# Reading an antibody's footprint on a bacterial RNase P protein

## The surface under the binder

Picture a patch where a helix lies beside several strands. It is greasy in the middle, lysine-rich along one side, and lined with exposed strand backbone. It belongs to the protein component of ribonuclease P from Fastidiosibacteraceae, a partner of the RNA that trims precursor tRNAs. The binder over it was an antibody Fv. A structure prediction model produced every structure and every binding outcome described here; none was measured.

Target, ribonuclease P protein component: MLRNTLAKENILRGNEISAAFDHIFHKIYTPHFSFLIAEKSDEIPAVGVIIAKKKVKSAVKRNLCRRLIKESFRRHKHLFVGKAVVAIATKSAKSAQKGELWQSLEQFISASEVL

Starting antibody, heavy then light chain: VH: QVQLQQSGPDVVRPGVSVKISCKGSGYAGEDYNMHWVKQSHAKSLEWIGVIIYFLLLTKYNQKFKGKAAITVDKSSSTAYLELARLTSEDSAIYYCASEPLESPKEYWGQGTSVTVSS VL: DIVLTQSPATLSVTPGDSVSLSCRASQTSRNNVHWYQQKSHESPRLLIKYATRLFSGIPSRFSGSGSGTDFTLSINSVETEDFGMYFCQQASGQHSTFGAGTKLELK

In silico complex, binder last:
Amino acid sequence: MLRNTLAKENILRGNEISAAFDHIFHKIYTPHFSFLIAEKSDEIPAVGVIIAKKKVKSAVKRNLCRRLIKESFRRHKHLFVGKAVVAIATKSAKSAQKGELWQSLEQFISASEVL
Amino acid sequence: QVQLQQSGPDVVRPGVSVKISCKGSGYAGEDYNMHWVKQSHAKSLEWIGVIIYFLLLTKYNQKFKGKAAITVDKSSSTAYLELARLTSEDSAIYYCASEPLESPKEYWGQGTSVTVSS
Amino acid sequence: DIVLTQSPATLSVTPGDSVSLSCRASQTSRNNVHWYQQKSHESPRLLIKYATRLFSGIPSRFSGSGSGTDFTLSINSVETEDFGMYFCQQASGQHSTFGAGTKLELK
């Protein structure tokens, strides 16, 4: 794949995250992340990430989770044409290793392939 | 496990307001959405609205705008539904229902009967 | 808003019968249609999510089918505890709409 990039348009801002809640049609649950899938009026795939400090206190861990979520989305943007994805860390993410976090993201992608 | 306990039944006169509470327990610090649903005498269910806890954002069925107000006290894990200027058409059973963000589970309160007598 | 039309309004059966309950949506949906059971003096109980997904703890005699605008809840070999009201719900965003319900009762 020559161009799997995340441009500014592929990242949901705070108000865009709130607006996505009006169009959620499906939810995917994994051990370390929950994913809310919403319709978009345009075809541009976009992702937003919510990680509460009360759930994941370590800023290093929060940044790792954001990076892994965005990388998973970047690699599979073709699955999310016309969709917005809001990724939410569960409290179990705070103690999860990188490999375990990635396994949750693999479950997310597999579940997304049948939408 | 998660339990939702609603306030007891109310019998009220037309024109007043009532405030129904829904206290959640067993969440272990999880975020959730709290929905309110009306069930009238004809047994039909009508969605009233939701509060999205982590955004502190409410959404309402247009039919209930101006009638219903949904609020939350996060410190006590209690959601509230206030119904204004009651008429006999507001007589119903009102349910709270929670939707945790981290799991596919769904929990319902036991219902609160409101009777508006003229 | 989407309208959900349930039929029949009442279904009278004998335990052991197999039945199908219909829910028709006024617009094509993404199968975000859910099914609930409500027995007398109880809160609604989730049975099926996303048209076909049996909820945890629900007996396997319950199943859901359909897509687009036509959805069906099936009960294979009705048991006496199954009598009550059945509602379909369409949930889009955080907003939802319920059908008027089908009453399943003893013949």

Antibody numbers here simply count along each chain. The greasy center was the target's F21, I50 and I88; K54, K55 and K91 supplied positive charge, and K27 and Y29 lay on a strand. At the start, heavy I52, F54 and L55 covered F21, heavy D31 paired with K54 and K55, and heavy E99 paired with K27. The light chain reached F21, F25, H26 and E39. Each mutant below was built on the template, meaning the best design so far.

## The strand edge and the greasy center

The first mutant carried heavy N33L, heavy P104G and light S92V. Predicted binding was stronger, and it became the template. Light S92 had only grazed the target's D22 and I24, whereas V92 rested against H23. Heavy L33 gained a light touch on K27, while G104 gave up most of P104's contact with Y29. Valine's nonpolar surface may have suited its new spot better than serine, but the three mutations were not separated.

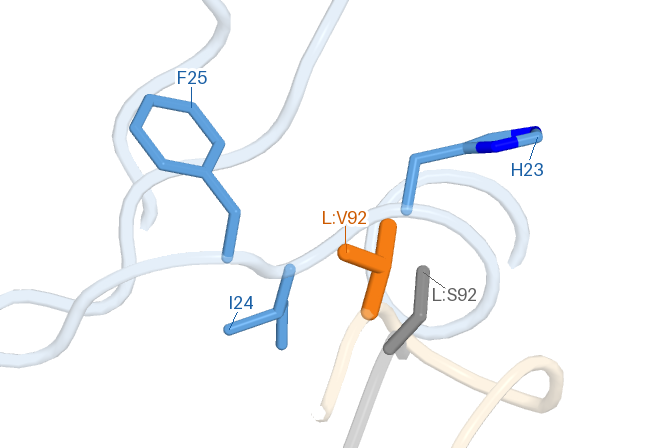
Light S92V near the target's H23, I24 and F25, with the old side chain gray, the new one orange and target residues blue. In every panel, a dashed line is a polar contact in that particular model; only those that persist from model to model count as bonds in the text.

Next came heavy E30D, heavy F54L and light Q94L. Together they were predicted to be helpful, and all three were carried forward. Heavy F54 had leaned on the target's I50; L54 covered both I50 and I88. Light Q94 had hydrogen-bonded to D22, and L94 lay against F21 instead. Heavy D30, like E30, stayed at the fringe of K91. Heavy E99 lost its hydrogen bond to Y29, so the change was not all gain. A plausible reading is that leucine's greasy side chain matched this nonpolar center.

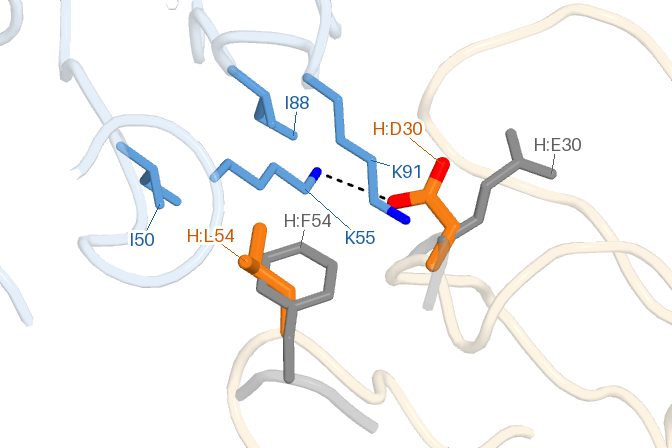
Heavy F54L and heavy E30D, drawn with the target's I50, K55, I88 and K91.

The following mutant combined heavy A28D, heavy L101F and light R30Y. Computed binding went down sharply, and the template stayed put. Heavy F101 spread over the target's F21, L36 and I88 and kept its backbone hydrogen bond to S34. Light Y30 replaced R30's salt bridge to E39 with a hydrogen bond. Yet D28 lost the backbone hydrogen bond that A28 had made to K91, and heavy D31 let go of K54. Phenylalanine is bulkier than leucine, and fitting it in may have cost contacts elsewhere.

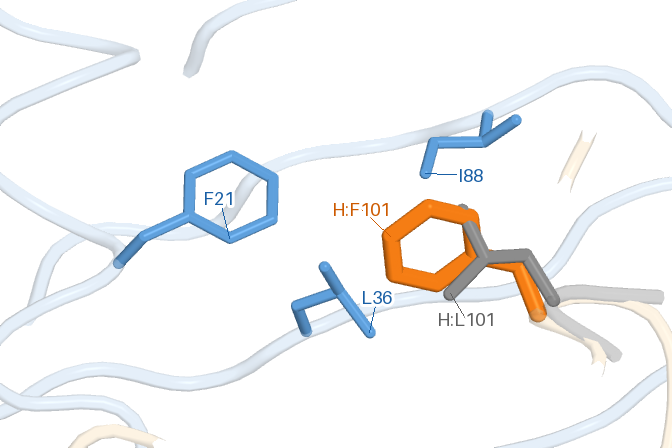
Heavy L101F beside the target's F21, L36 and I88.

## Heavy H3 over T90, and light L3 over F21

Then heavy L33G, heavy I52L, heavy E102P and light L94N went in together. The modelled interaction got much weaker, so none was kept. Heavy E102 had formed a salt bridge with the target's K55 and a hydrogen bond to the backbone of K91; P102 retained only its contact with T90. Light N94 merely brushed F21, which L94 had covered. Heavy L52 still covered F21, while G33 touched nothing. Proline carries no charge to offer K55, a likely part of the loss, though four mutations shared it.

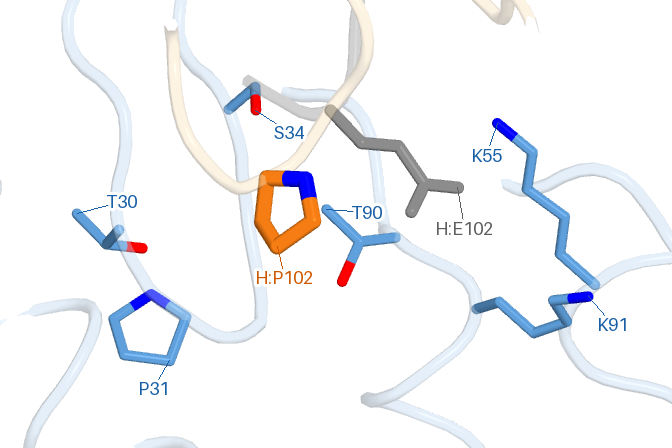
Heavy E102P, with the target's T30, P31, S34, K55, T90 and K91.

Another mutant brought heavy I52V, heavy S103L and light L94S. It was predicted to be harmful, by a plain margin, and was set aside. Light S94 kept only glancing contact with the target's F21 and D22. Heavy L103 lost the backbone hydrogen bond that S103 had made to Y29. Heavy V52 still sat against F21, and heavy L101 even gained L36. Small, polar serine was probably a poor stand-in for leucine against F21.

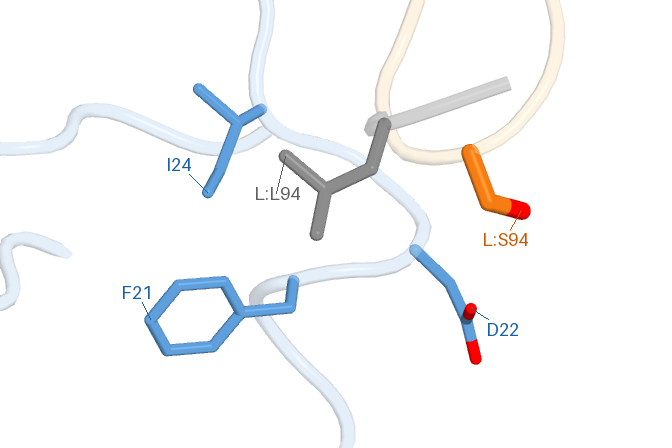
Light L94S near the target's F21, D22 and I24.

The template then received heavy A28D, heavy I52L and light S29V. Predicted binding was essentially unchanged, and the mutant was not adopted. The antibody settled in a somewhat different position. Heavy D28 formed a salt bridge with the target's K91, and heavy D30 took up K54 as D31 released it. Heavy L52 covered F21 just as I52 had; light V29, like S29, touched nothing. Heavy L33 reached F21, but L55 left it. Gains and losses probably canceled.

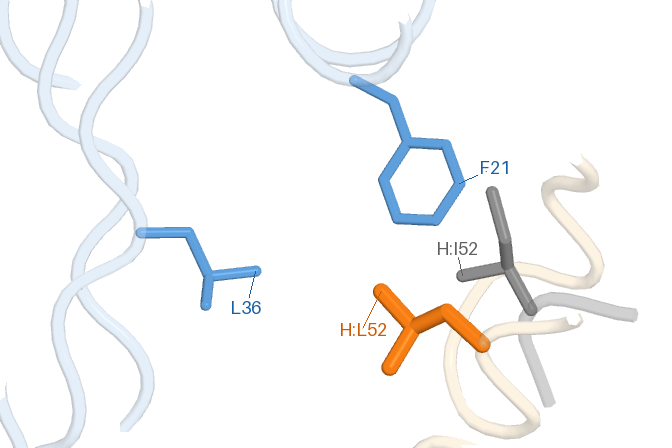
Heavy I52L facing the target's F21 and L36.

## Light L1 and the H26–V114 corner

Four mutations came next: heavy I52L, heavy P100E, heavy E106F and light R30Y. The set was expected to help, and it became the new template. The antibody shifted again. Light R30 had been beside the target's F25 and E39, paired with E39 but close to the like-charged K83; Y30 moved onto H26 and V114. Heavy L52 stayed on F21, E100 only skimmed Y29, and F106 made no contact. Heavy L33 also reached F21, although D31 lost K54. Tyrosine's ring may have suited the H26–V114 corner, but the same mutation had also appeared in a much weaker mutant, so its company mattered.

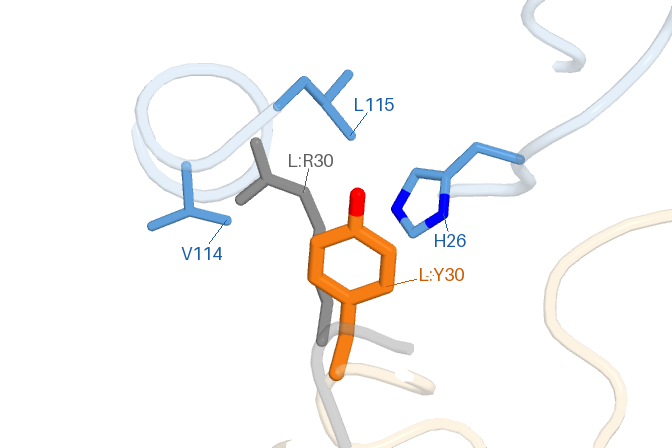
Light R30Y with the target's H26, V114 and L115, the old binder laid onto the new pose.

On that template, heavy L55V, heavy S103N and light L94V were tried. Computed binding went down, and the template was retained. The direct contacts hardly changed: heavy V55 still met the target's I50, light V94 still met F21 and I24, and heavy N103 still grazed Y29. Elsewhere, heavy V50 gained F21 while L54 lost I88. Valine is smaller than leucine and may have filled these greasy spots less well, though the contact list alone does not settle it.

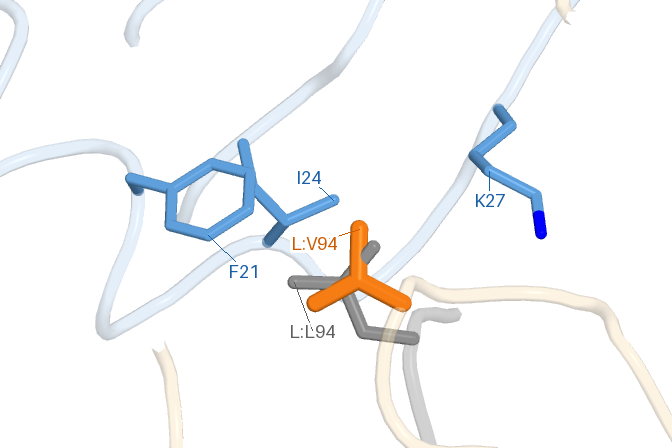
Light L94V with the target's F21, I24 and K27.

Heavy L33I, heavy L54F, heavy L55V and light Y30N made up the next mutant. It was predicted to be strongly harmful, and the template did not move. Light N30 lost the target's H26 and V114 altogether. Heavy I33 lost F21, and V55 lost I50. Heavy F54 covered F21 and I50 but no longer I88. The antibody had shifted, and heavy E102 dropped its hydrogen bond to the target's S92. Asparagine, small and polar, likely could not replace tyrosine's broad ring, but the other three changes confound the result.

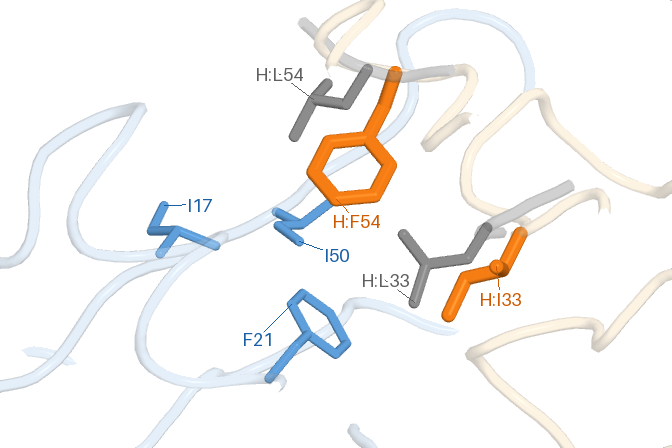
Heavy L54F and heavy L33I with the target's I17, F21 and I50, the old binder laid onto the new pose.

## The K27 backbone and the lysine side

Now heavy T58K, light N32S and light G93N. Predicted binding was far weaker, and all three were dropped. Light G93 had made a backbone hydrogen bond to the target's K27; N93 lost it and lay against D22. Heavy K58 lost T58's slight contact with F21 and D22, and light S32 grazed F25 instead of H26 and K27. Heavy L55 also came off I50. Glycine has no side chain, so the added bulk at 93 may have disturbed the close approach to K27.

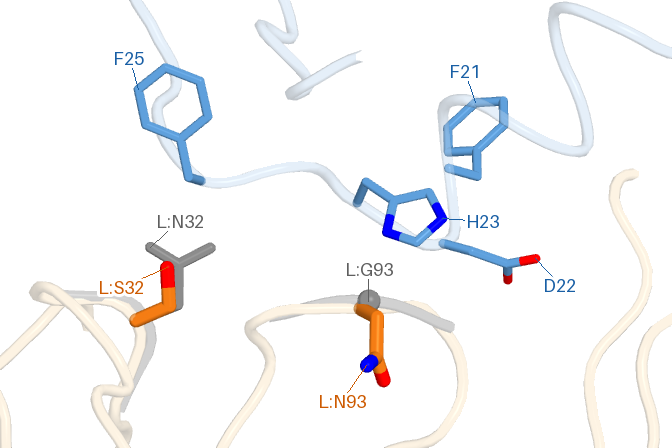
Light G93N and light N32S with the target's F21, D22, H23 and F25, the old binder laid onto the new pose.

Heavy A28D returned, this time with heavy G29M and light S96L. The modelled interaction got stronger, and the trio joined the template. Heavy A28 had touched nothing in this template; D28 formed salt bridges with the target's K54 and K55. Neither M29 nor L96 contacted the target. Heavy V50 gained F21, while L33 lost it. An acid facing two lysines is a sensible source of the gain, though the two silent mutations cannot be ruled out.

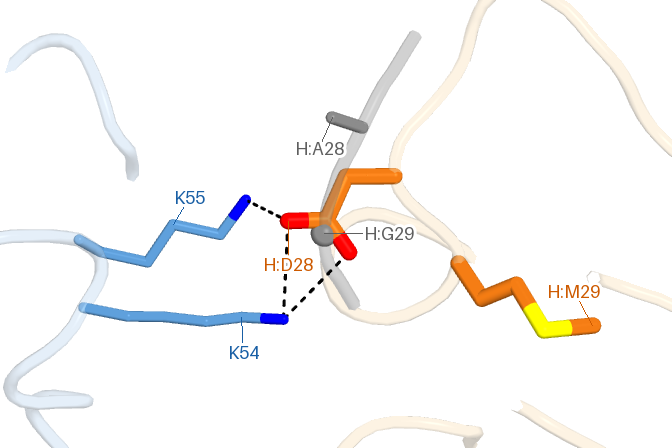
Heavy A28D and heavy G29M near the target's K54 and K55.

## The heart of heavy H3

The next mutant changed heavy L52T, heavy E99V and heavy E102Y. It was expected to hurt badly, and the template stood. In the template, L52 covered the target's F21, E99 held K27 by a salt bridge and Y29 by a hydrogen bond, and E102 hydrogen-bonded to S92. The model could not place the mutant with confidence, so its new contacts cannot be read. Valine has no charge with which to answer K27, which may have contributed.

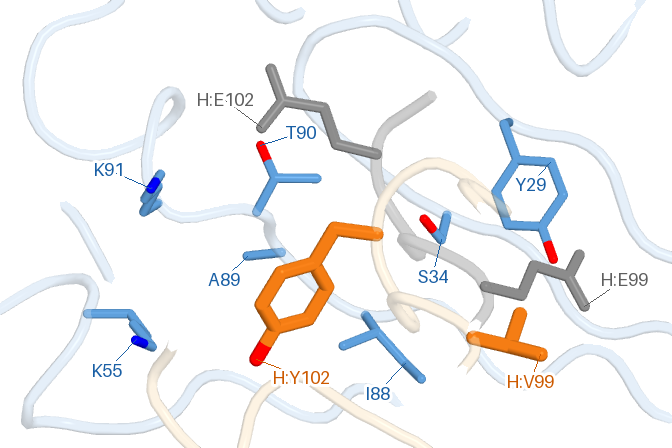
Heavy E102Y and heavy E99V, with the target's Y29, S34, K55, I88, A89, T90 and K91.

Heavy L101F came back alongside heavy E102D and light G93Y. Computed binding fell steeply, and nothing was carried forward. Heavy F101 touched the target's Y29, S34 and I88 but lost the backbone hydrogen bond to S34. Heavy D102 stayed against T90 without the hydrogen bond to S92. Light Y93 met F25 but lost the backbone link to K27. Aspartate keeps glutamate's charge on a shorter side chain, which perhaps no longer reached S92.

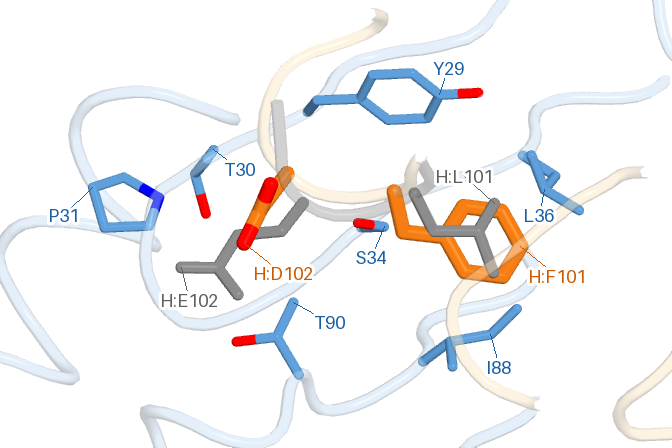
Heavy E102D and heavy L101F, with the target's Y29, T30, P31, S34, L36, I88 and T90.

A gentler-looking set followed: heavy L101M, light Y50F and light L94M. It was predicted to be harmless, with no real change, and the template was left alone. Heavy M101 kept both its contact with the target's Y29 and its backbone hydrogen bond to S34. Light M94 held F21 and I24 and added K27 and L36. Light F50 lost a faint touch on Y29. Methionine is nonpolar and similar in size to leucine, which probably explains the tolerance.

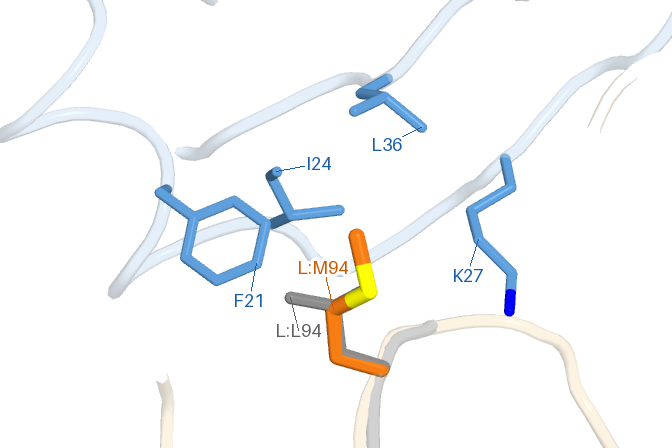
Light L94M with the target's F21, I24, K27 and L36.

Heavy L101M was then joined by heavy E99Y and heavy G104W. Predicted binding was much weaker, and the template held. Again the model gave no trustworthy placement, so there were no new contacts to interpret. Tyrosine at 99 lacks the negative charge that E99 had offered the target's K27, a possible cause. Tryptophan at 104 also put a large ring where glycine had only grazed Y29, and the two effects were not separated.

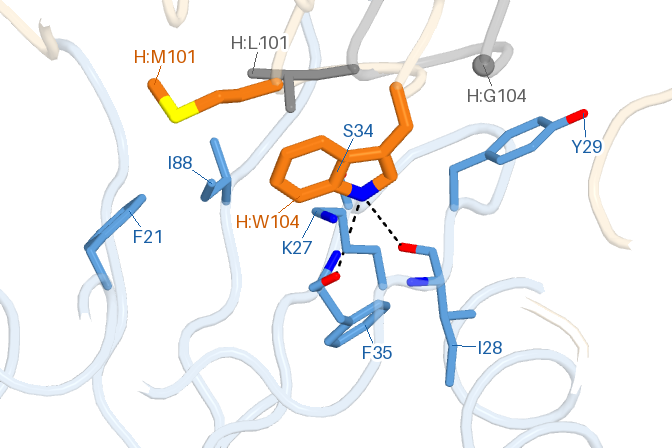
Heavy G104W and heavy L101M, with the target's F21, K27, I28, Y29, S34, F35 and I88.

Heavy L33V, heavy L52S and heavy S103R formed another mutant. The modelled interaction got far weaker, and the template was unchanged. Heavy S52 still touched the target's F21, and R103 still grazed Y29, but V33 lost L33's light contact with K27 and Y29. Farther off, heavy E99 and L101 both came away from Y29, and E102 lost S92. Serine offers F21 less nonpolar surface than leucine, a plausible but partial explanation.

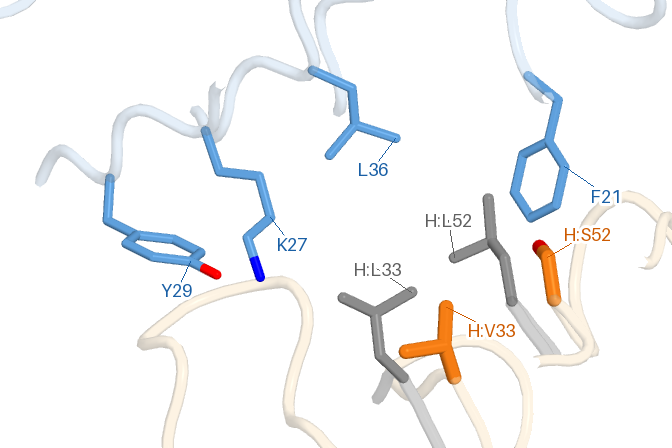
Heavy L52S and heavy L33V, with the target's F21, K27, Y29 and L36.

## The whole interface, assembled

The best design overall was the template completed by heavy A28D, heavy G29M and light S96L. Its predicted binding was far stronger than the starting antibody's, and its interface was modelled with confidence.

Best design, heavy then light chain: VH: QVQLQQSGPDVVRPGVSVKISCKGSGYDMDDYLMHWVKQSHAKSLEWIGVILYLLLLTKYNQKFKGKAAITVDKSSSTAYLELARLTSEDSAIYYCASEELESGKFYWGQGTSVTVSS VL: DIVLTQSPATLSVTPGDSVSLSCRASQTSYNNVHWYQQKSHESPRLLIKYATRLFSGIPSRFSGSGSGTDFTLSINSVETEDFGMYFCQQAVGLHLTFGAGTKLELK

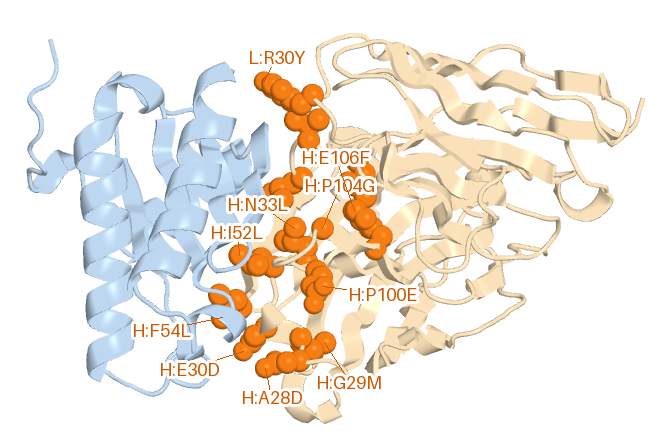
The whole final complex, target pale blue and binder pale orange, with side chains that differ from the start shown as orange spheres.

## What this target wants from a binder

For the greasy center, the predictions favor nonpolar side chains of good size. Heavy L52, L54, L55 and L57 and light L94 covered the target's F21, I50, I88, S18 and I24 between them. Light 94 tolerated methionine, while the mutants with asparagine, serine or valine there all fell. At heavy 52, isoleucine and leucine both served, whereas sets with valine, threonine or serine lost ground.

For the lysines, they favor acids: heavy D28, D30 and D31 facing K54 and K55, and heavy E99 facing K27. Aspartate at 28 had mixed results, so its neighbors matter. Both replacements of E99 came in sharply weaker sets. So did proline, tyrosine and aspartate at heavy 102, where glutamate reached T90 and S92.

Along the strand, they favor keeping light G93, whose backbone met K27, and leucine or perhaps methionine at heavy 101, beside Y29 and S34. Both larger residues at light 93, and phenylalanine at heavy 101, appeared only in much weaker mutants. Light Y30 suited H26 and V114 in the final arrangement.

Avoid, then, small polar residues over F21, lost charge opposite K27, and added bulk at light 93. Most mutations traveled in groups, so these are leanings of the predictions, not proven rules.